# Fitting a minibinder to an acidic, partly hydrophobic site

How can a small protein grip a surface that is both charged and greasy? The site on this ATP-binding protein from Eubacteriales presented helices bearing aspartates and glutamates alongside valine, alanine and leucine. Carboxylates give up water reluctantly unless offered a polar partner, while hydrocarbon side chains favor a close-fitting nonpolar cover.

Target sequence: MIKQEITLRVPGQKEYALVLRLALGGVAMLKDLDAGALDDLRNASDEAVDCLLHQGRDVSWLTLYVLDGGDKLTIRICAEFTGEGGLTIDADEAEVSRAVLETLIPEVEMCQQDCGCIEAISLTLKKAVAMGA

Starting binder, 86 residues: MLEELLRRFEEKARGLEPEQREILKGVVMTAYAHYAATGEFPLKPSAVYREFKRRVGGDIEVAQRALRIFLYLEVFIERRFAELRQ

In silico complex, binder last:
């Protein structure tokens, strides 16, 4: 069972992405991630935040979840939207974001609403030196 | 700084076709020049991916490989300018 260890909620504005980046640095230290993995995670997190913030809907909150599955670590970023849904992301934009994220992170999940709007992005990676574990 | 960037580029881009390497080199050099002037990179990773995918005829695998190399070099550029502030 995956254990939710950390939750961090910030206003849905790009300026607060810095807070998420700092939190990821702390997570990397606590989880003994190497520098390359942290670089990849920060780049992927920046892309995820950019994706969530630029779908044509105002975002009230961004929430970072740190979920520890033992041999894997999942960083999930969720967007809370202002008002009711109904707007759609361009399918091409979603495909590009997925391709960028997959370049950096082995396991990427993008959770979409029926309208196609992405509400959460999960980035899952193996912990460093978890060879065959 | 520029010489070391190009050395790392040549090392990382060794597995690309020559035409692909020239495309990626141009993108890297533009990013370097812009970062040196402004402290920011000119294109988001998604825009870099789109540009490279377009130039390699839609080959997703090549575009992702090129993006991986580009992002590695971005980190290098950021670190080198951070060192110069010291």
């Amino acid at each position: 069972m995956i254990k939710q260890e950390i939750t961090l909620r910030v206003p849905g504005q790009k300026e607060y992405a810095l807070v998420l980046r700092l939190a990821l640095g702390g997570v990397a230290m606590l989880k003994d991630l190497d520098a390359g993995a942290l670089d990849d995670l920060r780049n992927a997190s920046d892309e995820a935040v950019d994706c969530l913030l630029h779908q044509g809907r105002d975002v009230s909150w961004l929430t970072l979840y740190v979920l520890d599955g033992g041999d894997k670590l999942t960083i999930r970023i969720c967007a809370e939207f202002t008002g009711e849904g109904g707007l759609t992301i361009d399918a091409d934009e979603a495909e590009v974001s997925r391709a960028v994220l997959e370049t950096l992170i082995p396991e990427v999940e993008m959770c979409q609403q029926d309208c196609g709007c992405i509400e959460a992005i999960s980035l899952t990676l193996k912990k460093a030196v978890a060879m065959g574990a | 700084m520029l010489e070391e960037l190009l050395r790392r580029f040549e090392e990382k881009a060794r597995g690309l076709e020559p035409e692909q390497r020239e495309i990626l080199k141009g993108v890297v050099m533009t990013a370097y020049a812009h970062y040196a002037a402004t402290g920011e990179f000119p294109l988001k990773p998604s825009a870099v991916y789109r540009e490279f995918k377009r130039r390699v005829g839609g080959d997703i695998e090549v575009a992702q490989r090129a993006l991986r190399i580009f992002l590695y070099l971005e980190v290098f550029i950021e670190r080198r300018f951070a060192e110069l502030r010291q």

All structures and binding effects described here were computed, and none was measured. Each trial mutated the current lead, meaning the best binder so far, and was compared with it.

## Trial 1

With Gly15Asp and Arg68Lys, the binder was predicted to bind better. Lys68, in helix 4, preserved the arginine's salt bridge to target Asp40 and its packing on target Thr103. Loop position 15 had no steady target contact before or after. These contacts did not explain the gain, and neither mutation could be credited alone. Both entered the current lead.

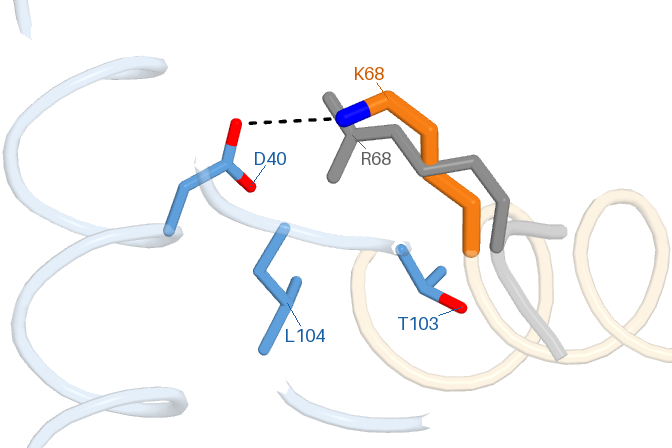
Arg68Lys near target Asp40, Thr103 and Leu104, with the old side chain gray, the new one orange and target residues blue. These views use one predicted model apiece and draw its polar contacts as dashes; the description keeps to bonds found in a majority of the models.

## Trial 2

Pro45Lys with Arg79Glu made predicted binding much weaker. Pro45, in helix 3, had only grazed target Glu47 and Val100; in a shifted pose, the lysine packed on target Asn43 and formed a salt bridge with Asp46. In helix 4, however, Arg79's salt bridge to target Asp39 gave way to two neighboring negative charges. That repulsion plausibly outweighed the new contacts.

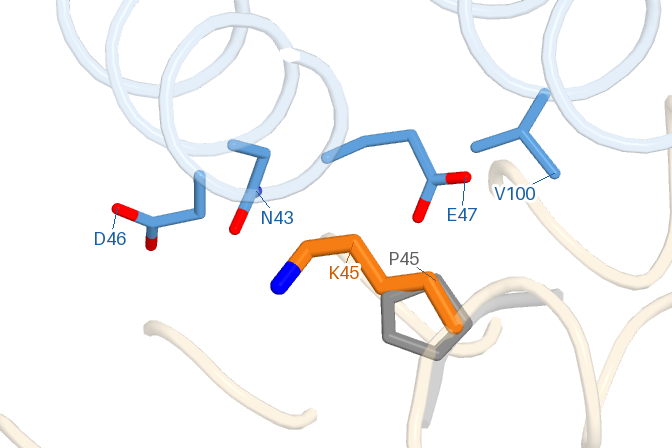
Pro45Lys near target Asn43, Asp46, Glu47 and Val100.

## Trial 3

Ser46Ile and Gln64Val were predicted to impair binding severely, leaving no reliable arrangement of the complex. Ser46, in helix 3, had brushed target Glu47, Val96 and Val100, where isoleucine may have been too bulky. Gln64, in helix 4, had hydrogen-bonded to the backbone of target Ala99, which a valine side chain cannot do.

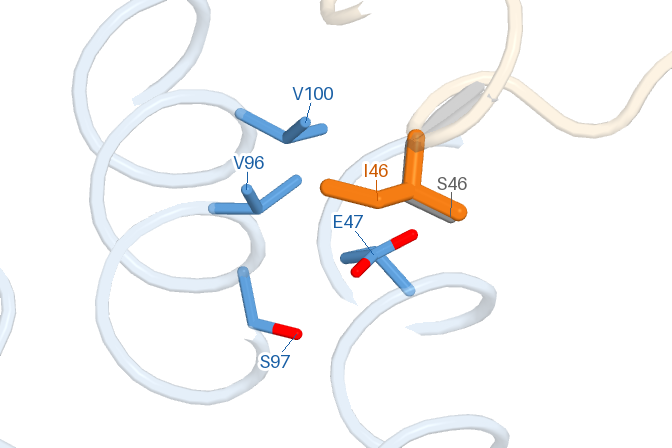
Ser46Ile laid onto the earlier pose, near target Glu47, Val96, Ser97 and Val100.

## Trial 4

Arg50Leu weakened the modelled interaction. Arg50, in helix 3, had packed on target Val96 and paired with Asp92. Leucine kept the packing but lost the salt bridge, and the binder's Lys44 also stopped packing on target Asp50. Hydrocarbon alone seemed an incomplete substitute for arginine beside this acidic edge.

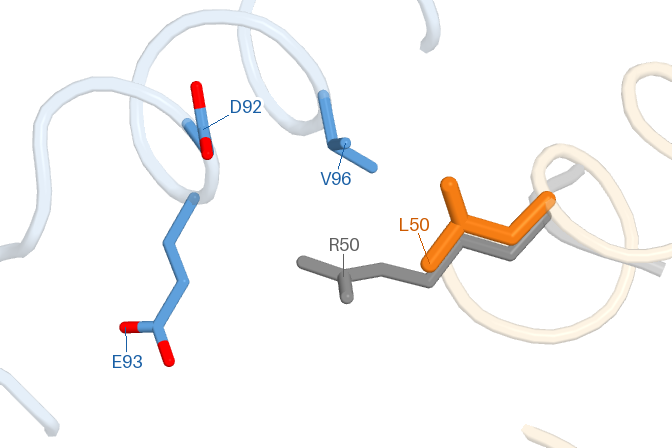
Arg50Leu near target Asp92, Glu93 and Val96.

## Trial 5

The Tyr49Gln variant was predicted to bind far worse. From helix 3, tyrosine had covered target Val96, Ala99 and Val100; with glutamine, the binder could not be placed confidently. A smaller, polar side chain probably could not replace the ring's broad contact with this hydrophobic patch.

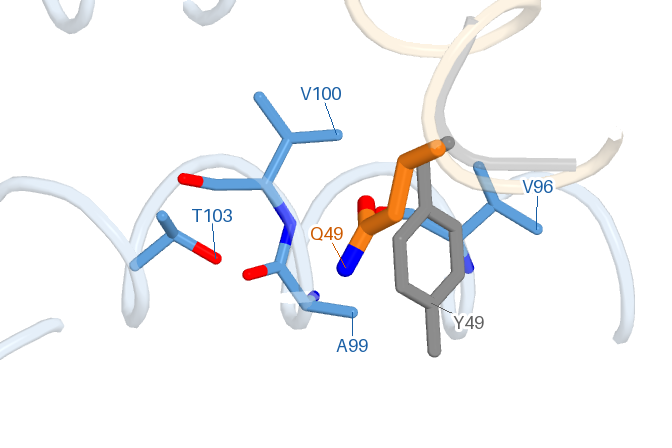
Tyr49Gln laid onto the earlier pose, near target Val96, Ala99, Val100 and Thr103.

## Trial 6

Predicted binding fell sharply with Leu67His and Arg79Leu, and the pose became uncertain. Leu67, in helix 4, had packed on target Val100 and Thr103, a surface likely less suited to polar histidine. Leucine at 79 had no charge to offer target Asp39. Either change could have been responsible.

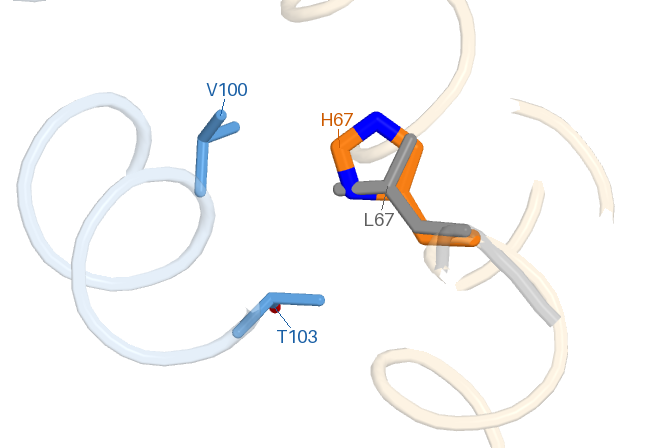
Leu67His laid onto the earlier pose, near target Val100 and Thr103.

## Trial 7

Lys68Gln plus Val75Leu left the modelled interaction much weaker, without a dependable pose. Neutral glutamine could not reproduce Lys68's salt bridge to target Asp40. Val75, also in helix 4, had packed on target Asp39, where the longer leucine may have fitted poorly.

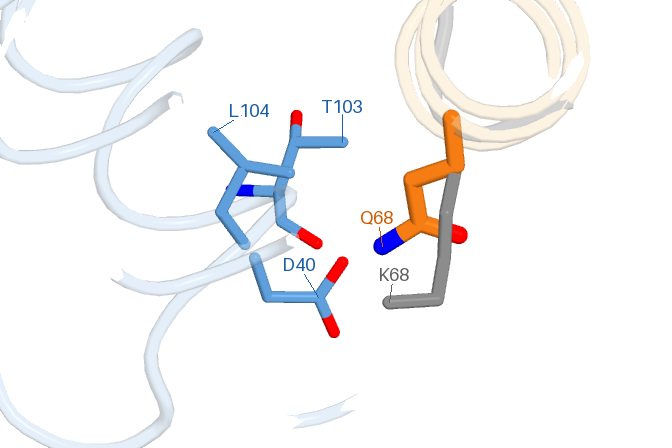
Lys68Gln laid onto the earlier pose, near target Asp40, Thr103 and Leu104.

## Trial 8

Together, Tyr49Gln and Arg50Asn were predicted to impair binding greatly, and no clear binding mode emerged. They removed the ring over the target's hydrophobic patch and the charge facing target Asp92. Since Tyr49Gln alone had already been highly damaging in the prediction, this trial said little about Arg50Asn.

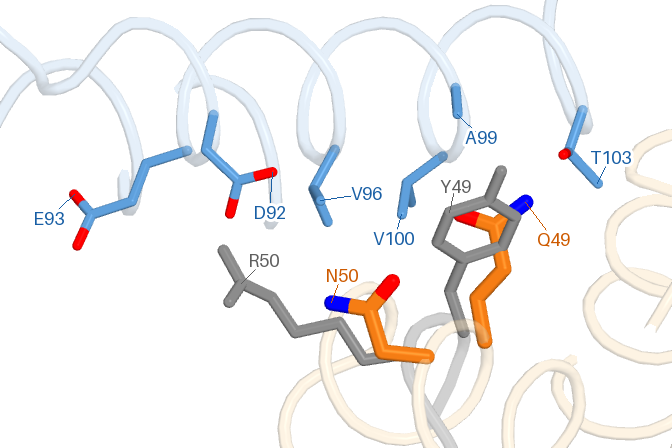
Tyr49Gln and Arg50Asn laid onto the earlier pose, near target Asp92, Glu93, Val96, Ala99 and Val100.

## Trial 9

With Lys44Asn and Lys68Asn, the binder was predicted to bind much worse, and its placement was unreliable. Lys44 had reached from a loop to pack against and charge-pair with target Asp50, while Lys68 had paired with target Asp40. Short, neutral asparagines probably lacked both the reach and the charge for these roles.

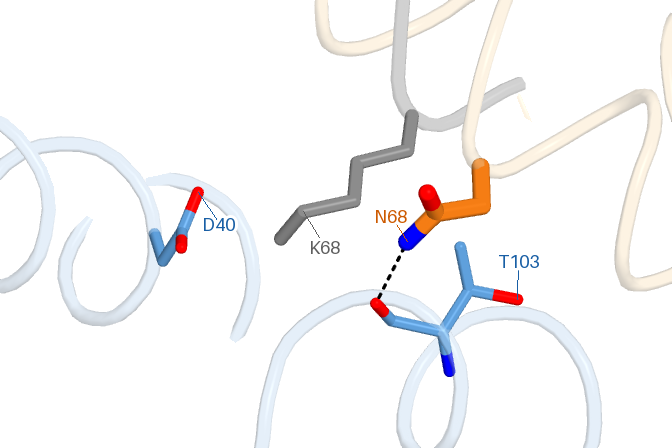
Lys68Asn near target Asp40 and Thr103.

## Trial 10

Combining Lys68Gln with Leu71Lys gave far weaker predicted binding and no trustworthy complex. Leu71, in helix 4, had rested on target Leu104. The pair removed a charge from beside target Asp40 and introduced one at a hydrophobic contact, suggesting that where a charge sat mattered even when net charge was unchanged.

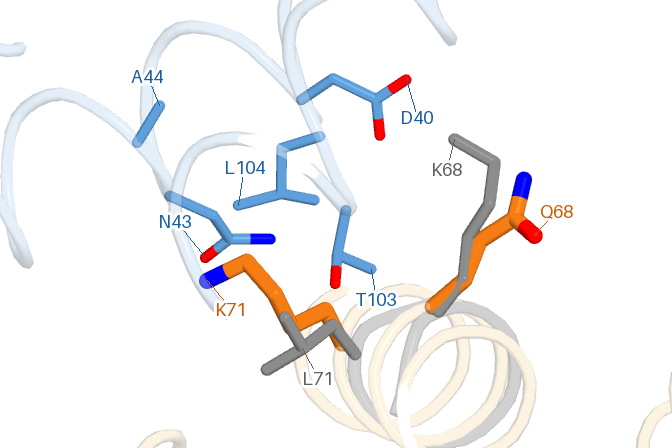
Lys68Gln and Leu71Lys laid onto the earlier pose, near target Asp40, Asn43, Thr103 and Leu104.

## Trial 11

The modelled interaction became much weaker with Tyr49Met, and the binder found no convincing position. Methionine is hydrophobic, but slimmer and more flexible than tyrosine. Taken with the glutamine result, this suggested that covering target Val96, Ala99 and Val100 depended on the ring's size and shape as well as its nonpolar character.

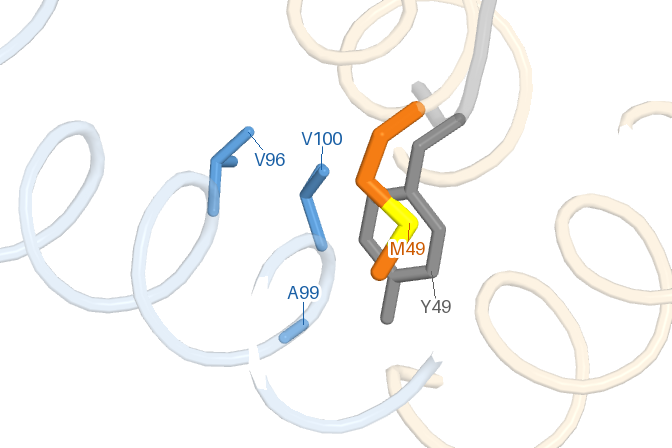
Tyr49Met near target Val96, Ala99 and Val100.

## Trial 12

Pro45Ala and Val75Asn were predicted to improve binding. Like proline, Ala45 only grazed target Glu47 and Val100, and like valine, Asn75 packed on target Asp39. Alanine may have suited the helix, or a polar amide the acidic neighbor, but the unchanged contacts could not settle this. Both joined the current lead.

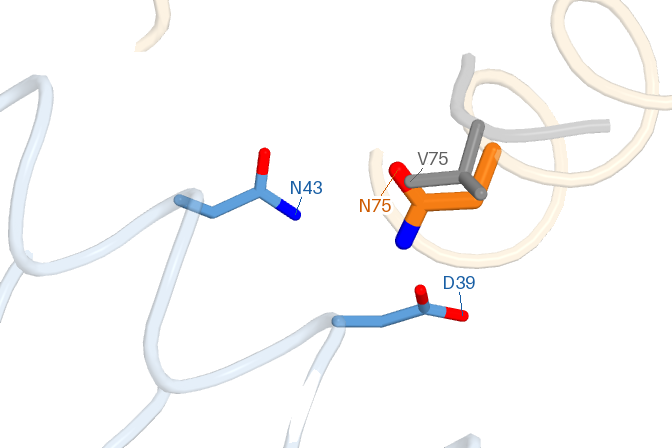
Val75Asn near target Asp39 and Asn43.

## Trial 13

The variant with Leu67Tyr and Lys68Arg was predicted to bind far worse, and its pose was doubtful. Arginine at 68 had paired with target Asp40 in the starting design, so suspicion fell mainly on Tyr67. Its ring may have been too large for the space leucine filled against target Val100 and Thr103.

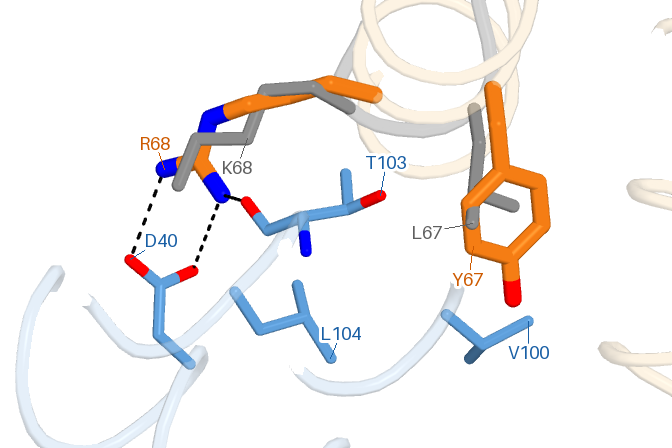
Leu67Tyr and Lys68Arg near target Asp40, Val100, Thr103 and Leu104.

## Trial 14

Tyr49Asn with Arg79Leu greatly weakened predicted binding, and the complex could not be modelled with confidence. Asparagine offered little cover for target Val96, Ala99 and Val100, and leucine could not form a salt bridge with target Asp39. The result matched the other replacements of Tyr49, without isolating either mutation.

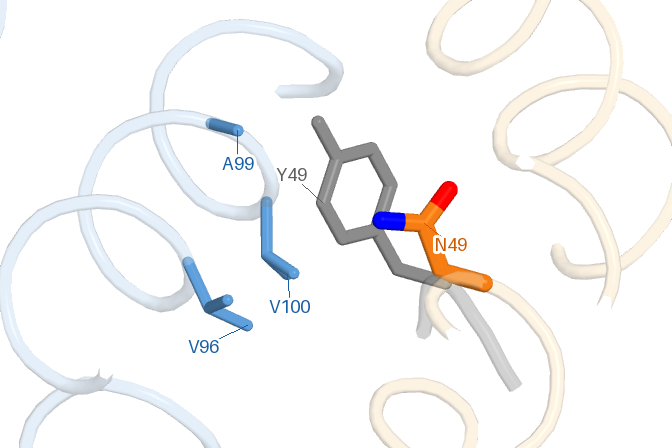
Tyr49Asn laid onto the earlier pose, near target Val96, Ala99 and Val100.

## Trial 15

Arg50Asn and Asn75Lys made the modelled interaction far weaker, with no settled pose. Asn50 lacked the charge and length with which arginine had engaged target Asp92 and Val96. Lysine at 75 might have complemented target Asp39, but could also have crowded it or repelled the binder's own Arg79.

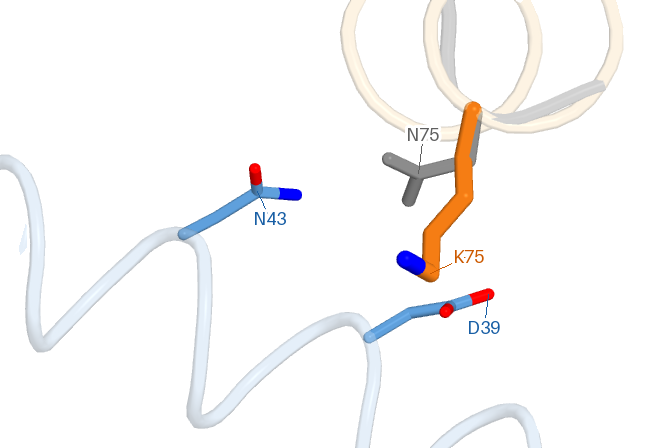
Asn75Lys laid onto the earlier pose, near target Asp39 and Asn43.

## Trial 16

With Phe70His alone, predicted binding was stronger. Neither ring at this helix 4 position made steady contact with the target, so direct contacts gave no explanation. An indirect effect on the binder's own packing was possible. His70 became part of the current lead.

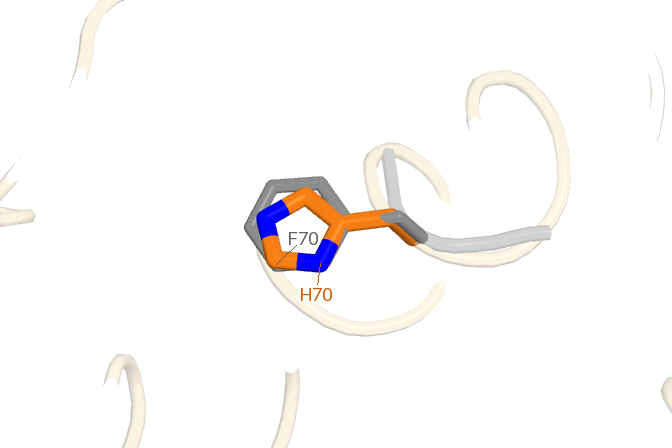
Phe70His, with no target residue close enough to be drawn.

## Trial 17

Arg50Ile with Lys68Arg was predicted to bind worse. By this stage Arg50 only packed on target Val96, as did isoleucine. Arg68 kept the salt bridge to target Asp40 and the packing on Thr103, and added a hydrogen bond to the Thr103 backbone. The contacts therefore did not account for the decline, although losing a positive charge near the target's acids may have contributed.

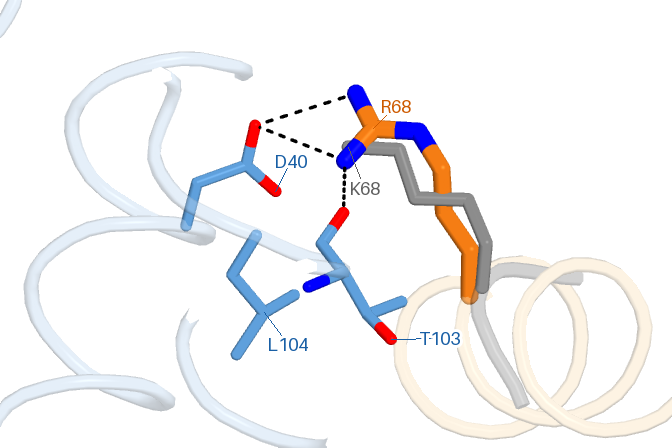
Lys68Arg near target Asp40, Thr103 and Leu104.

## The resulting design

The best design came from trial 16 and carried Gly15Asp, Pro45Ala, Arg68Lys, Phe70His and Val75Asn. It was predicted to bind far better than the start, with a confidently modelled interface.

Final sequence: MLEELLRRFEEKARDLEPEQREILKGVVMTAYAHYAATGEFPLKASAVYREFKRRVGGDIEVAQRALKIHLYLENFIERRFAELRQ

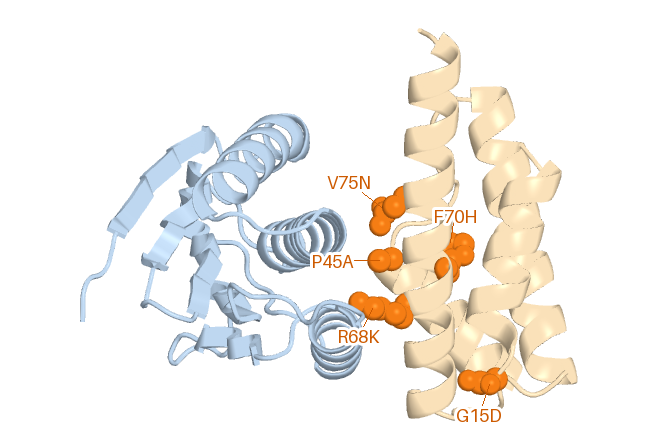
The final complex, with the target pale blue, the binder pale orange and side chains that differ from the start as orange spheres.

## What this target wanted

The predictions favored a fitted hydrophobic center: the binder's Tyr49 over target Val96, Ala99 and Val100, Leu67 against Val100 and Thr103, and Leu71 against Leu104. Tyrosine at 49 had the clearest support, since single replacements sharply weakened predicted binding.

Around that center, they favored long, positive side chains, with the binder's Lys44, Lys68 and Arg79 paired with target Asp50, Asp40 and Asp39 respectively. Arginine was also preferred at binder position 50, on target Val96, although its salt bridges did not persist. The binder's Gln64 supplied a hydrogen bond to the target Ala99 backbone, and compact residues suited binder positions 45, 46 and 75.

Changes to avoid, according to the predictions, were removing the ring at 49, neutralizing or reversing the positive charges, and putting polar or oversized residues at 67 or a charge at 71. Most of these warnings rested on paired mutations, so they were less certain for any single position.